Designing a minibinder for a bacterial antibiotic biosynthesis monooxygenase

Target sequence: MVFVIIRMKAIPGKRKELLQTFSSLIGSIRTDKGCNRCDVCQSTEDENKILLLEEWDSQENLNLHLKSGRFRVIRGATNLLQEPFKMMFLKAFHPAGLEEN

Starting binder: MSEREREFQRLRKEFAPEFREIARAIAGSPELRRAFLEIVEEVLGVRFYGVISEDSDAEDIEDFMFVILWQWGAAPASRILDEVRREARRLQ

The two are predicted to dock like this:
Amino acid sequence: MVFVIIRMKAIPGKRKELLQTFSSLIGSIRTDKGCNRCDVCQSTEDENKILLLEEWDSQENLNLHLKSGRFRVIRGATNLLQEPFKMMFLKAFHPAGLEEN
Amino acid sequence: MSEREREFQRLRKEFAPEFREIARAIAGSPELRRAFLEIVEEVLGVRFYGVISEDSDAEDIEDFMFVILWQWGAAPASRILDEVRREARRLQ
């Protein structure tokens, strides 16, 4: 399984617009093939820091997401950010993964 | 809101100070960085690829710990924190 962390730091005054962008997208991301989970989280200590957390069943389905029009909207949100967003990928293997996570 | 989402919101507030503190300790110690990944993989019963490198900063490590909390929950997250703290004391 593959996890994606997208860290975003909103320009002060743009946090609400950034959150609205994700609220319009999260529902459709969750319906994409291979998306097991997708949530947005705000930091408790930095009101302008937002994490998008995603879990994908495969690299192939994640690659389709990264090429999608919805992800292009995410990339286009950079004008709301203090700095370019940071994207981190985590691959995890279950040695006894027959039960699926 | 689902039960899982409600629980995660509560847990984020509870764990945030500890994650930040321990992430700083991990970022400042090459020995603790290596031990941290081994502890995580042992506690979770998984192997990670390409997650924490020598270039990862404290914020990266903190965010990784939030993924652990989000996906595996409070009990494994707490156990990882306890084992990392124990290792940090041993290295001093």

All structures and binding changes here come from a computational model of predicted interfaces, not from measurement.

1. With R4W/R47D/W70K/Q71H, the binder is predicted to grip the target far worse, and no reliable complex emerges. In the parent sequence, here the starting binder, helical residue W70 rests against target F3, R37, D39, L53, E54 and E55, with hydrogen bonds to D39 and the R37 backbone. Lysine lacks that broad ring, a plausible cause, although the other substitutions also alter contact residues.

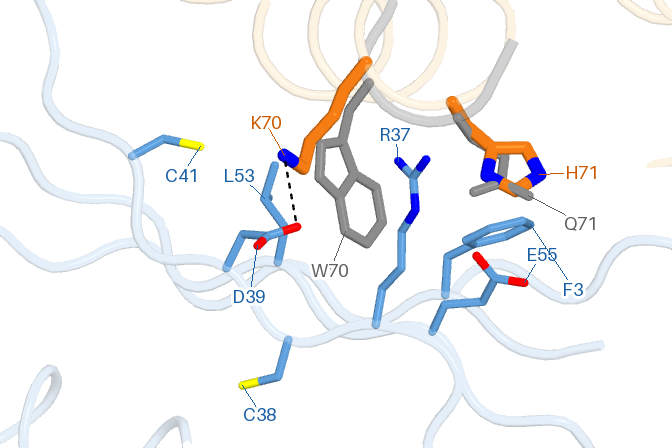
W70K and Q71H near target F3, R37, D39 and E55, with old side chains gray, new ones orange and target residues blue. Throughout, dashed lines are the polar contacts of just the one model drawn; the discussion ignores those that don't recur across predictions.

2. When R12I/F48Q/V51I/W70M is modeled, the complex is greatly destabilized and has no dependable arrangement. Methionine keeps binder position 70 hydrophobic but offers neither a flat ring nor a side-chain hydrogen-bond donor. Glutamine also replaces the ring that meets target A92, so the blame cannot be assigned.

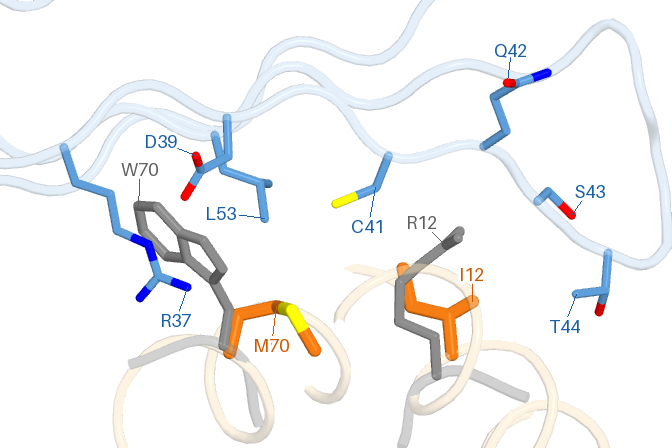
W70M and R12I near target R37, D39, C41 and Q42.

3. Compared with the parent sequence, the candidate carrying R4K/E5R/K13E/F48K shows a large predicted loss of affinity. On the binder's first helix, E5R turns a salt bridge with target R30 into a meeting of like charges, and K4 lets go of target R37. On the binder's strand, K48 only grazes target K91. Charge repulsion and weaker packing probably both contribute.

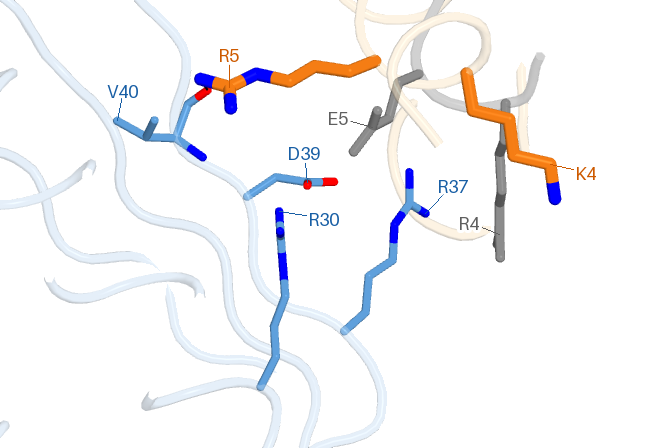
E5R and R4K near target R30, R37 and D39.

4. The candidate F48A/V51M/W72F is classed as affinity-reducing in the prediction. Binder M51 still meets target L90, but the smaller A48 and F72 only brush target A92 and F3, respectively. Binder W70 also loses target F3. Shrinking two aromatic side chains likely leaves this hydrophobic surface less well covered.

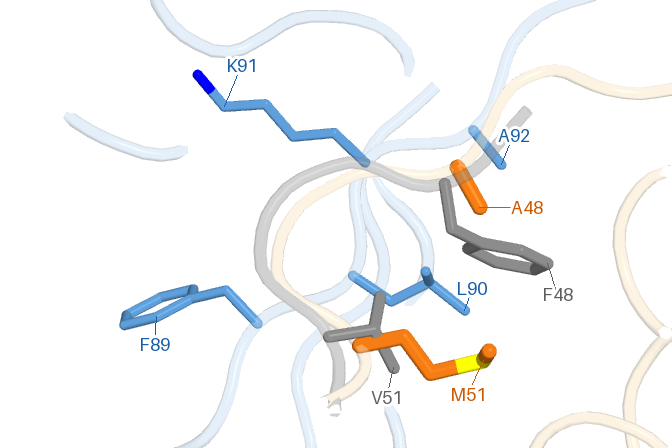
F48A and V51M beside target F89, L90, K91 and A92.

5. Scoring L44T/V46I/V67L suggests essentially unchanged binding. Binder position 44 has no lasting target contact either way. The slightly larger I46, in a loop, adds target A92 to F93 and H94, while helical L67 adds target L90 to F3 and I5. Losses elsewhere, including binder W72 against target F3, may offset these gains. The parent sequence stays.

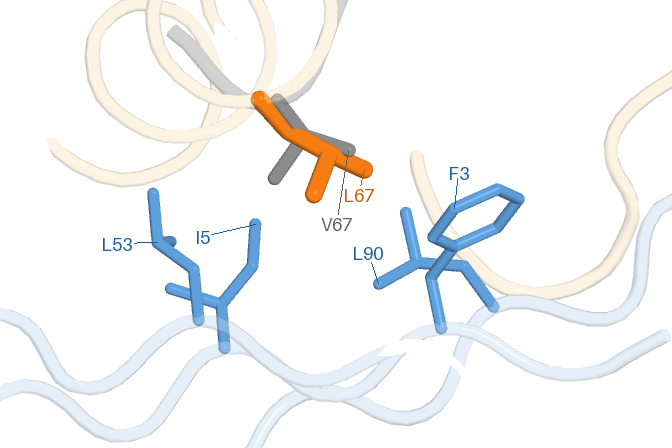
V67L among target F3, I5, L53 and L90.

6. Predicted affinity for V46I/V67L/Q71A goes up. Binder L67 again reaches target L90, leucine apparently suiting this nonpolar patch, while I46 keeps valine's partners. Binder A71 still touches target F3 but gives up glutamine's hydrogen bond to target E55, so that bond seems dispensable. This candidate differs from the previous one at both 44 and 71, so alanine cannot take sole credit. It becomes the parent sequence, with all three substitutions.

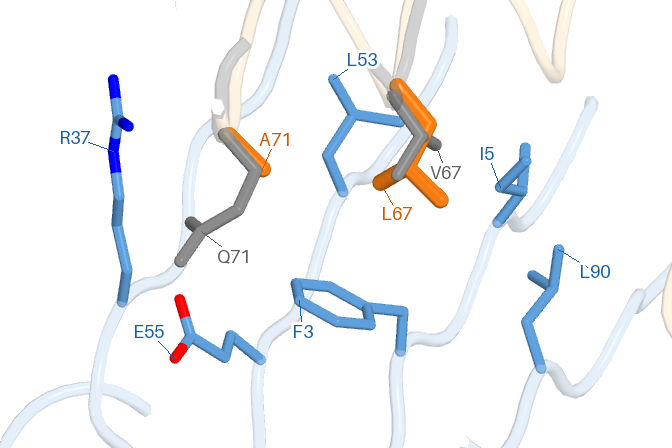
V67L and Q71A near target F3, I5, E55 and L90.

7. With R4D/G50I/L67M/W70E, the binder is expected to hold the target far worse, and the model cannot place it reliably. In the parent sequence, R4 forms a salt bridge with target D39 and W70 hydrogen-bonds to it. Putting acids at both positions would crowd negative charge around that aspartate, besides removing the tryptophan ring.

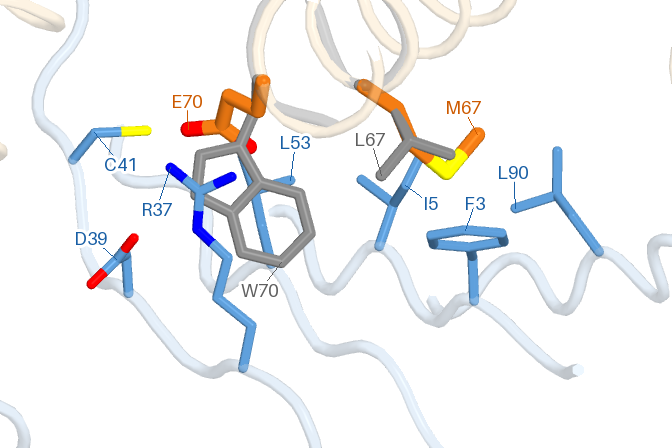
W70E and L67M near target F3, I5, R37 and D39, with the variant overlaid on the parent's pose.

8. When R4L/E5Q/K13N/L67K is modeled, the complex is severely destabilized, with no convincing binding mode. Binder K67 would bring a charge against target F3, I5 and L90, which offer nothing to compensate for the water it must shed. The substitutions at 4 and 5 also remove charges that pair with target D39 and R30.

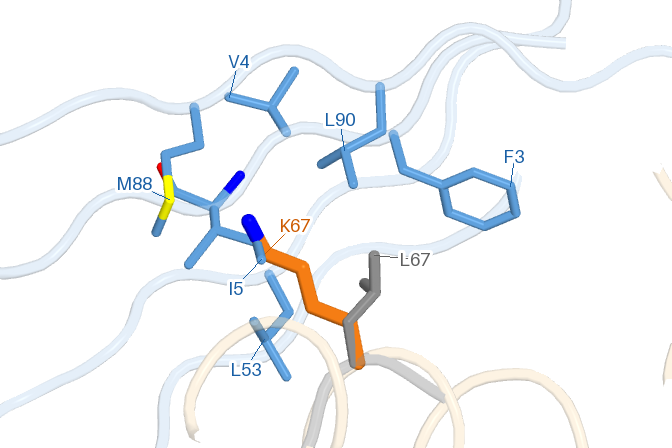
L67K near target F3, I5 and L90, with the variant overlaid on the parent's pose.

9. Relative to the parent sequence, R4S/R47Y/A71W shows a predicted loss of affinity. Binder Y47 adds packing on target F93 and P95, and W71 spreads from target F3 onto R37, L53, E54 and E55, with a hydrogen bond to D39. These are also partners of binder W70, so the rings may compete. Meanwhile, binder S4 leaves the interface and E5 loses its salt bridge to target R30.

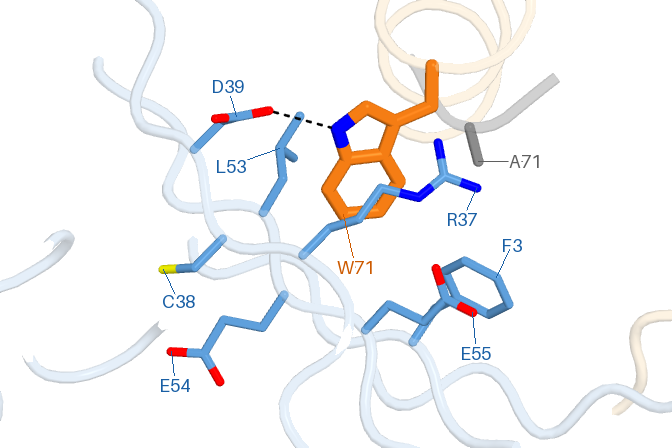
A71W near target F3, R37, D39, L53 and E55.

10. The prediction classes E5D/F8I/R47E/E59P as strongly affinity-reducing. Binder E59, on the same helix as W70, forms salt bridges with target R7, K9 and K49, and proline forfeits them all. The shorter D5 no longer pairs with target R30, and I8 loses phenylalanine's packing on target C41 and L53. Binder E47 keeps its backbone hydrogen bond to target F93, so the damage probably lies in the other three.

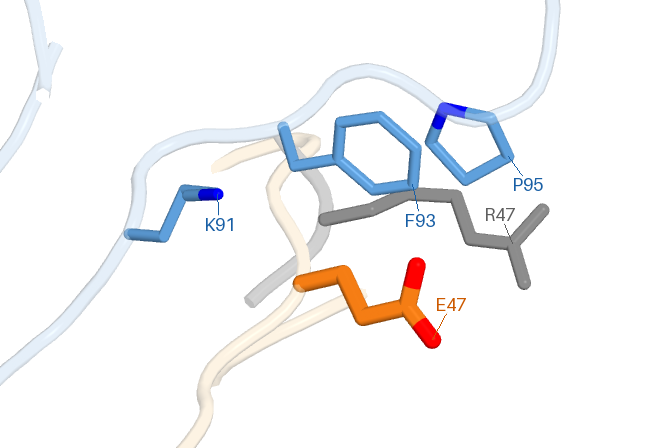
R47E beside target K91, F93 and P95.

11. Scoring R47Y/E59K/L67W suggests much poorer binding, without a trustworthy docked structure. Binder K59 would face three positive target side chains, R7, K9 and K49. Tryptophan may also be too bulky for the space leucine fills among target F3, I5 and L90.

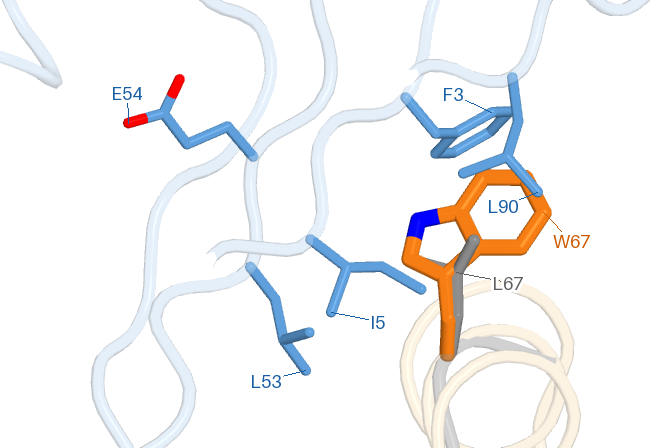
L67W near target F3, I5, L53 and L90, with the variant overlaid on the parent's pose.

12. Predicted affinity for R4E/R47V/D63E falls sharply, and the binder's placement becomes uncertain. Binder D63 pairs with target R7 and K49 while lying against L51, and glutamate keeps the charge but may be too long. R4E reverses a charge beside target D39. These modest-looking changes do not clearly explain so large an effect.

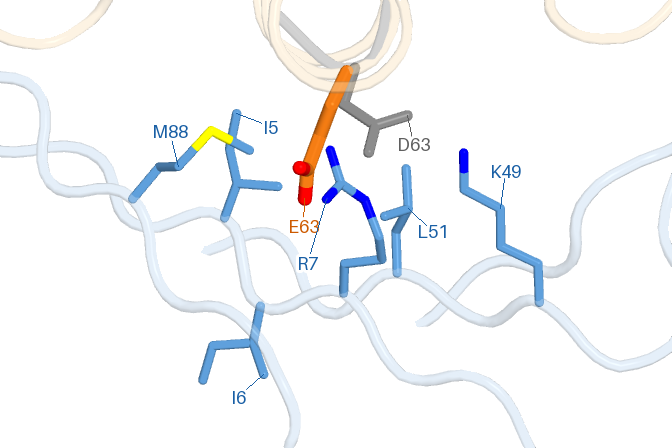
D63E near target R7, K49 and L51, with the variant overlaid on the parent's pose.

13. With E5D/A16E/I46G/D63N, the modeled binder grips the target worse. Binder N63 still packs on target L51, but being neutral it loses the salt bridges to R7 and K49. Binder G46 has no side chain to cover target F93 and H94, and D5 again misses target R30. New hydrogen bonds from binder E16 to target S43 and T44 apparently cannot compensate.

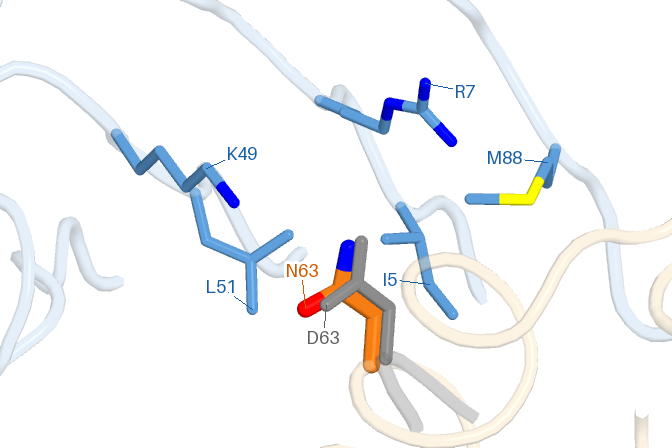
D63N near target R7, K49 and L51.

14. When K13Q/A16S/R20Y/L67K is modeled, the complex is greatly destabilized, and no credible fit is found. Tyrosine removes the charge by which binder R20 pairs with target E45. Lysine again occupies the hydrophobic site at binder position 67. A similar outcome with different companions strengthens the suspicion that charge is unwelcome there.

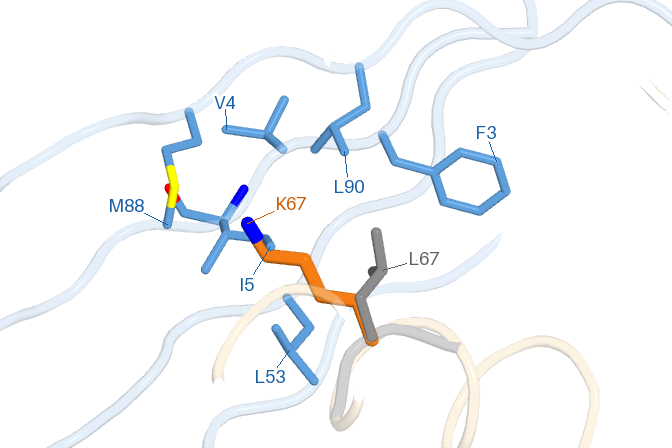
L67K near target F3, I5 and L90, with the variant overlaid on the parent's pose.

15. Against the parent sequence, E5F/A16V/F48Y/E59F shows a large computed loss of affinity. Binder F5 and F59 pack on target D39 and M88, respectively, in place of the glutamates' salt bridges. Binder Y48 keeps target L90 but loses A92. The backbone hydrogen bonds from binder R47 and Y49 to target F93 and K91 also vanish, suggesting that the paired strands have slipped.

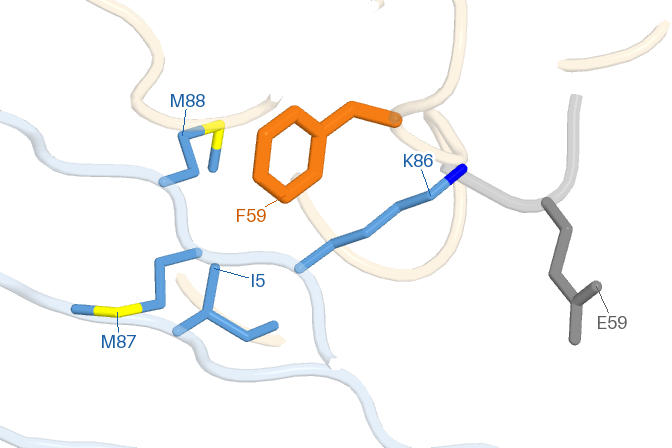
E59F near target I5, K86 and M88, with the parent binder overlaid on the new pose.

16. The candidate K13M/Y49F/V51L/A71F falls in the affinity-reducing class, as predicted by the model. Binder M13, F49 and L51 preserve the old contacts. Binder F71 extends onto target R37, L53 and E54, while binder E5 loses target R30. As with W71, a large ring here may intrude on the site of W70 and disturb the first helix.

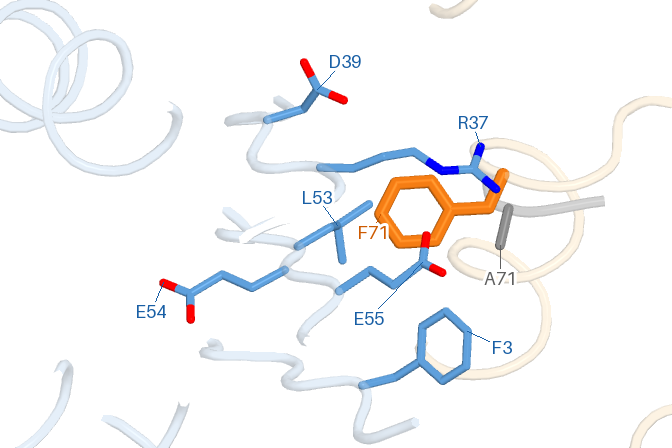
A71F near target F3, R37, L53 and E54.

17. Scoring F48Y/V51Y/W70Q suggests far poorer binding. Binder Y48 keeps its partners, and Y51 gains packing on target I5, M88 and F89, plus a backbone hydrogen bond to F89. Binder Q70 retains the hydrogen bond to target D39 but loses F3, C38, E54, E55 and the bond to the R37 backbone. Tryptophan's value therefore seems to extend well beyond its bond to D39.

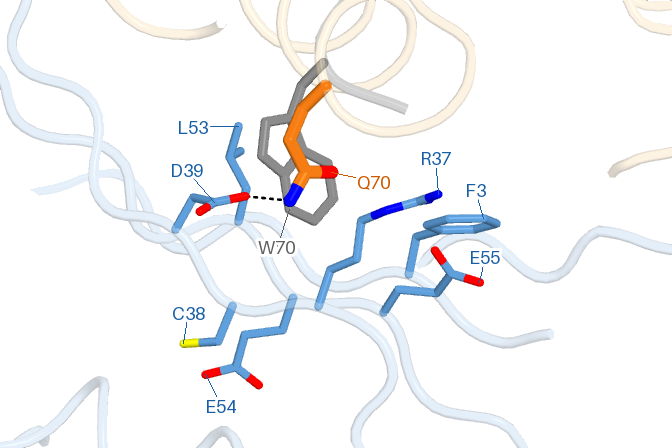
W70Q near target F3, R37, D39, L53 and E55.

18. Predicted affinity for R12Q/E42R/Y49E/A75R rises. Binder Q12 keeps the hydrogen bond to the target Q42 backbone, though it packs less. On the binder's strand, E49 preserves the backbone bond to target K91 and the contact with F93. Binder R42 and R75 make no persistent target contact. Elsewhere, binder A16 settles against target E45 and F8 loses target L53. These contacts leave the gain unexplained, and all four substitutions are carried forward together.

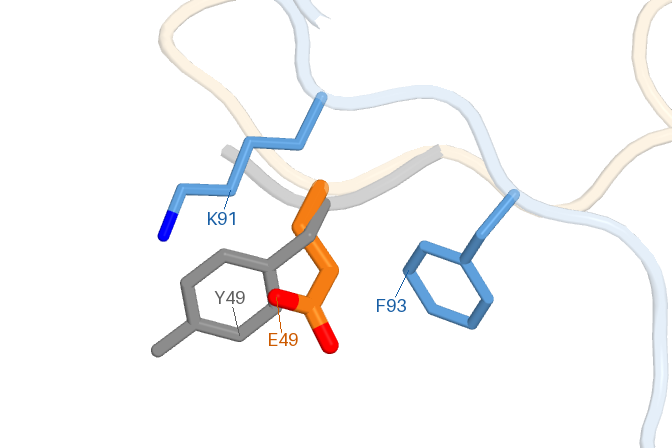
Y49E beside target K91 and F93.

The best design overall is this candidate, which adds R12Q/E42R/V46I/Y49E/V67L/Q71A/A75R to the starting binder. Its interface is confidently modeled and is predicted to bind better than the original.

Final sequence: MSEREREFQRLQKEFAPEFREIARAIAGSPELRRAFLEIVERVLGIRFEGVISEDSDAEDIEDFMFLILWAWGARPASRILDEVRREARRLQ

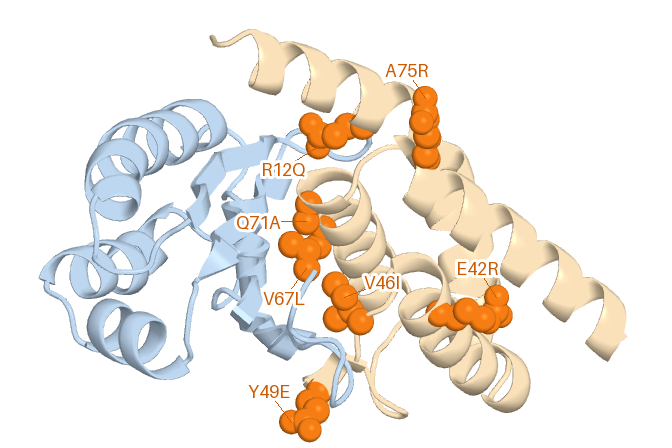
The whole final complex, with the target pale blue, the binder pale orange and side chains that differ from the start as orange spheres.

Because substitutions always come in groups, the preferences at single positions are inferences. The predictions favor tryptophan at binder position 70, spanning target F3, R37, D39 and L53, with leucine at 67 against target F3 and I5 and a small alanine at 71. They favor acids at binder 59, 60 and 63, facing target R7, K9, K49 and K86. On the binder's first helix, they favor keeping R4 near target R37 and D39, E5 for target R30, F8 for target C41 and R20 for target E45.

Along target F89 to F93, the predictions favor backbone pairing through binder 47, 49 and 51, flanked by hydrophobic I46 and F48. They disfavor replacing W70, placing lysine or tryptophan at 67, adding a large ring at 71, and trading the salt bridges for extra packing.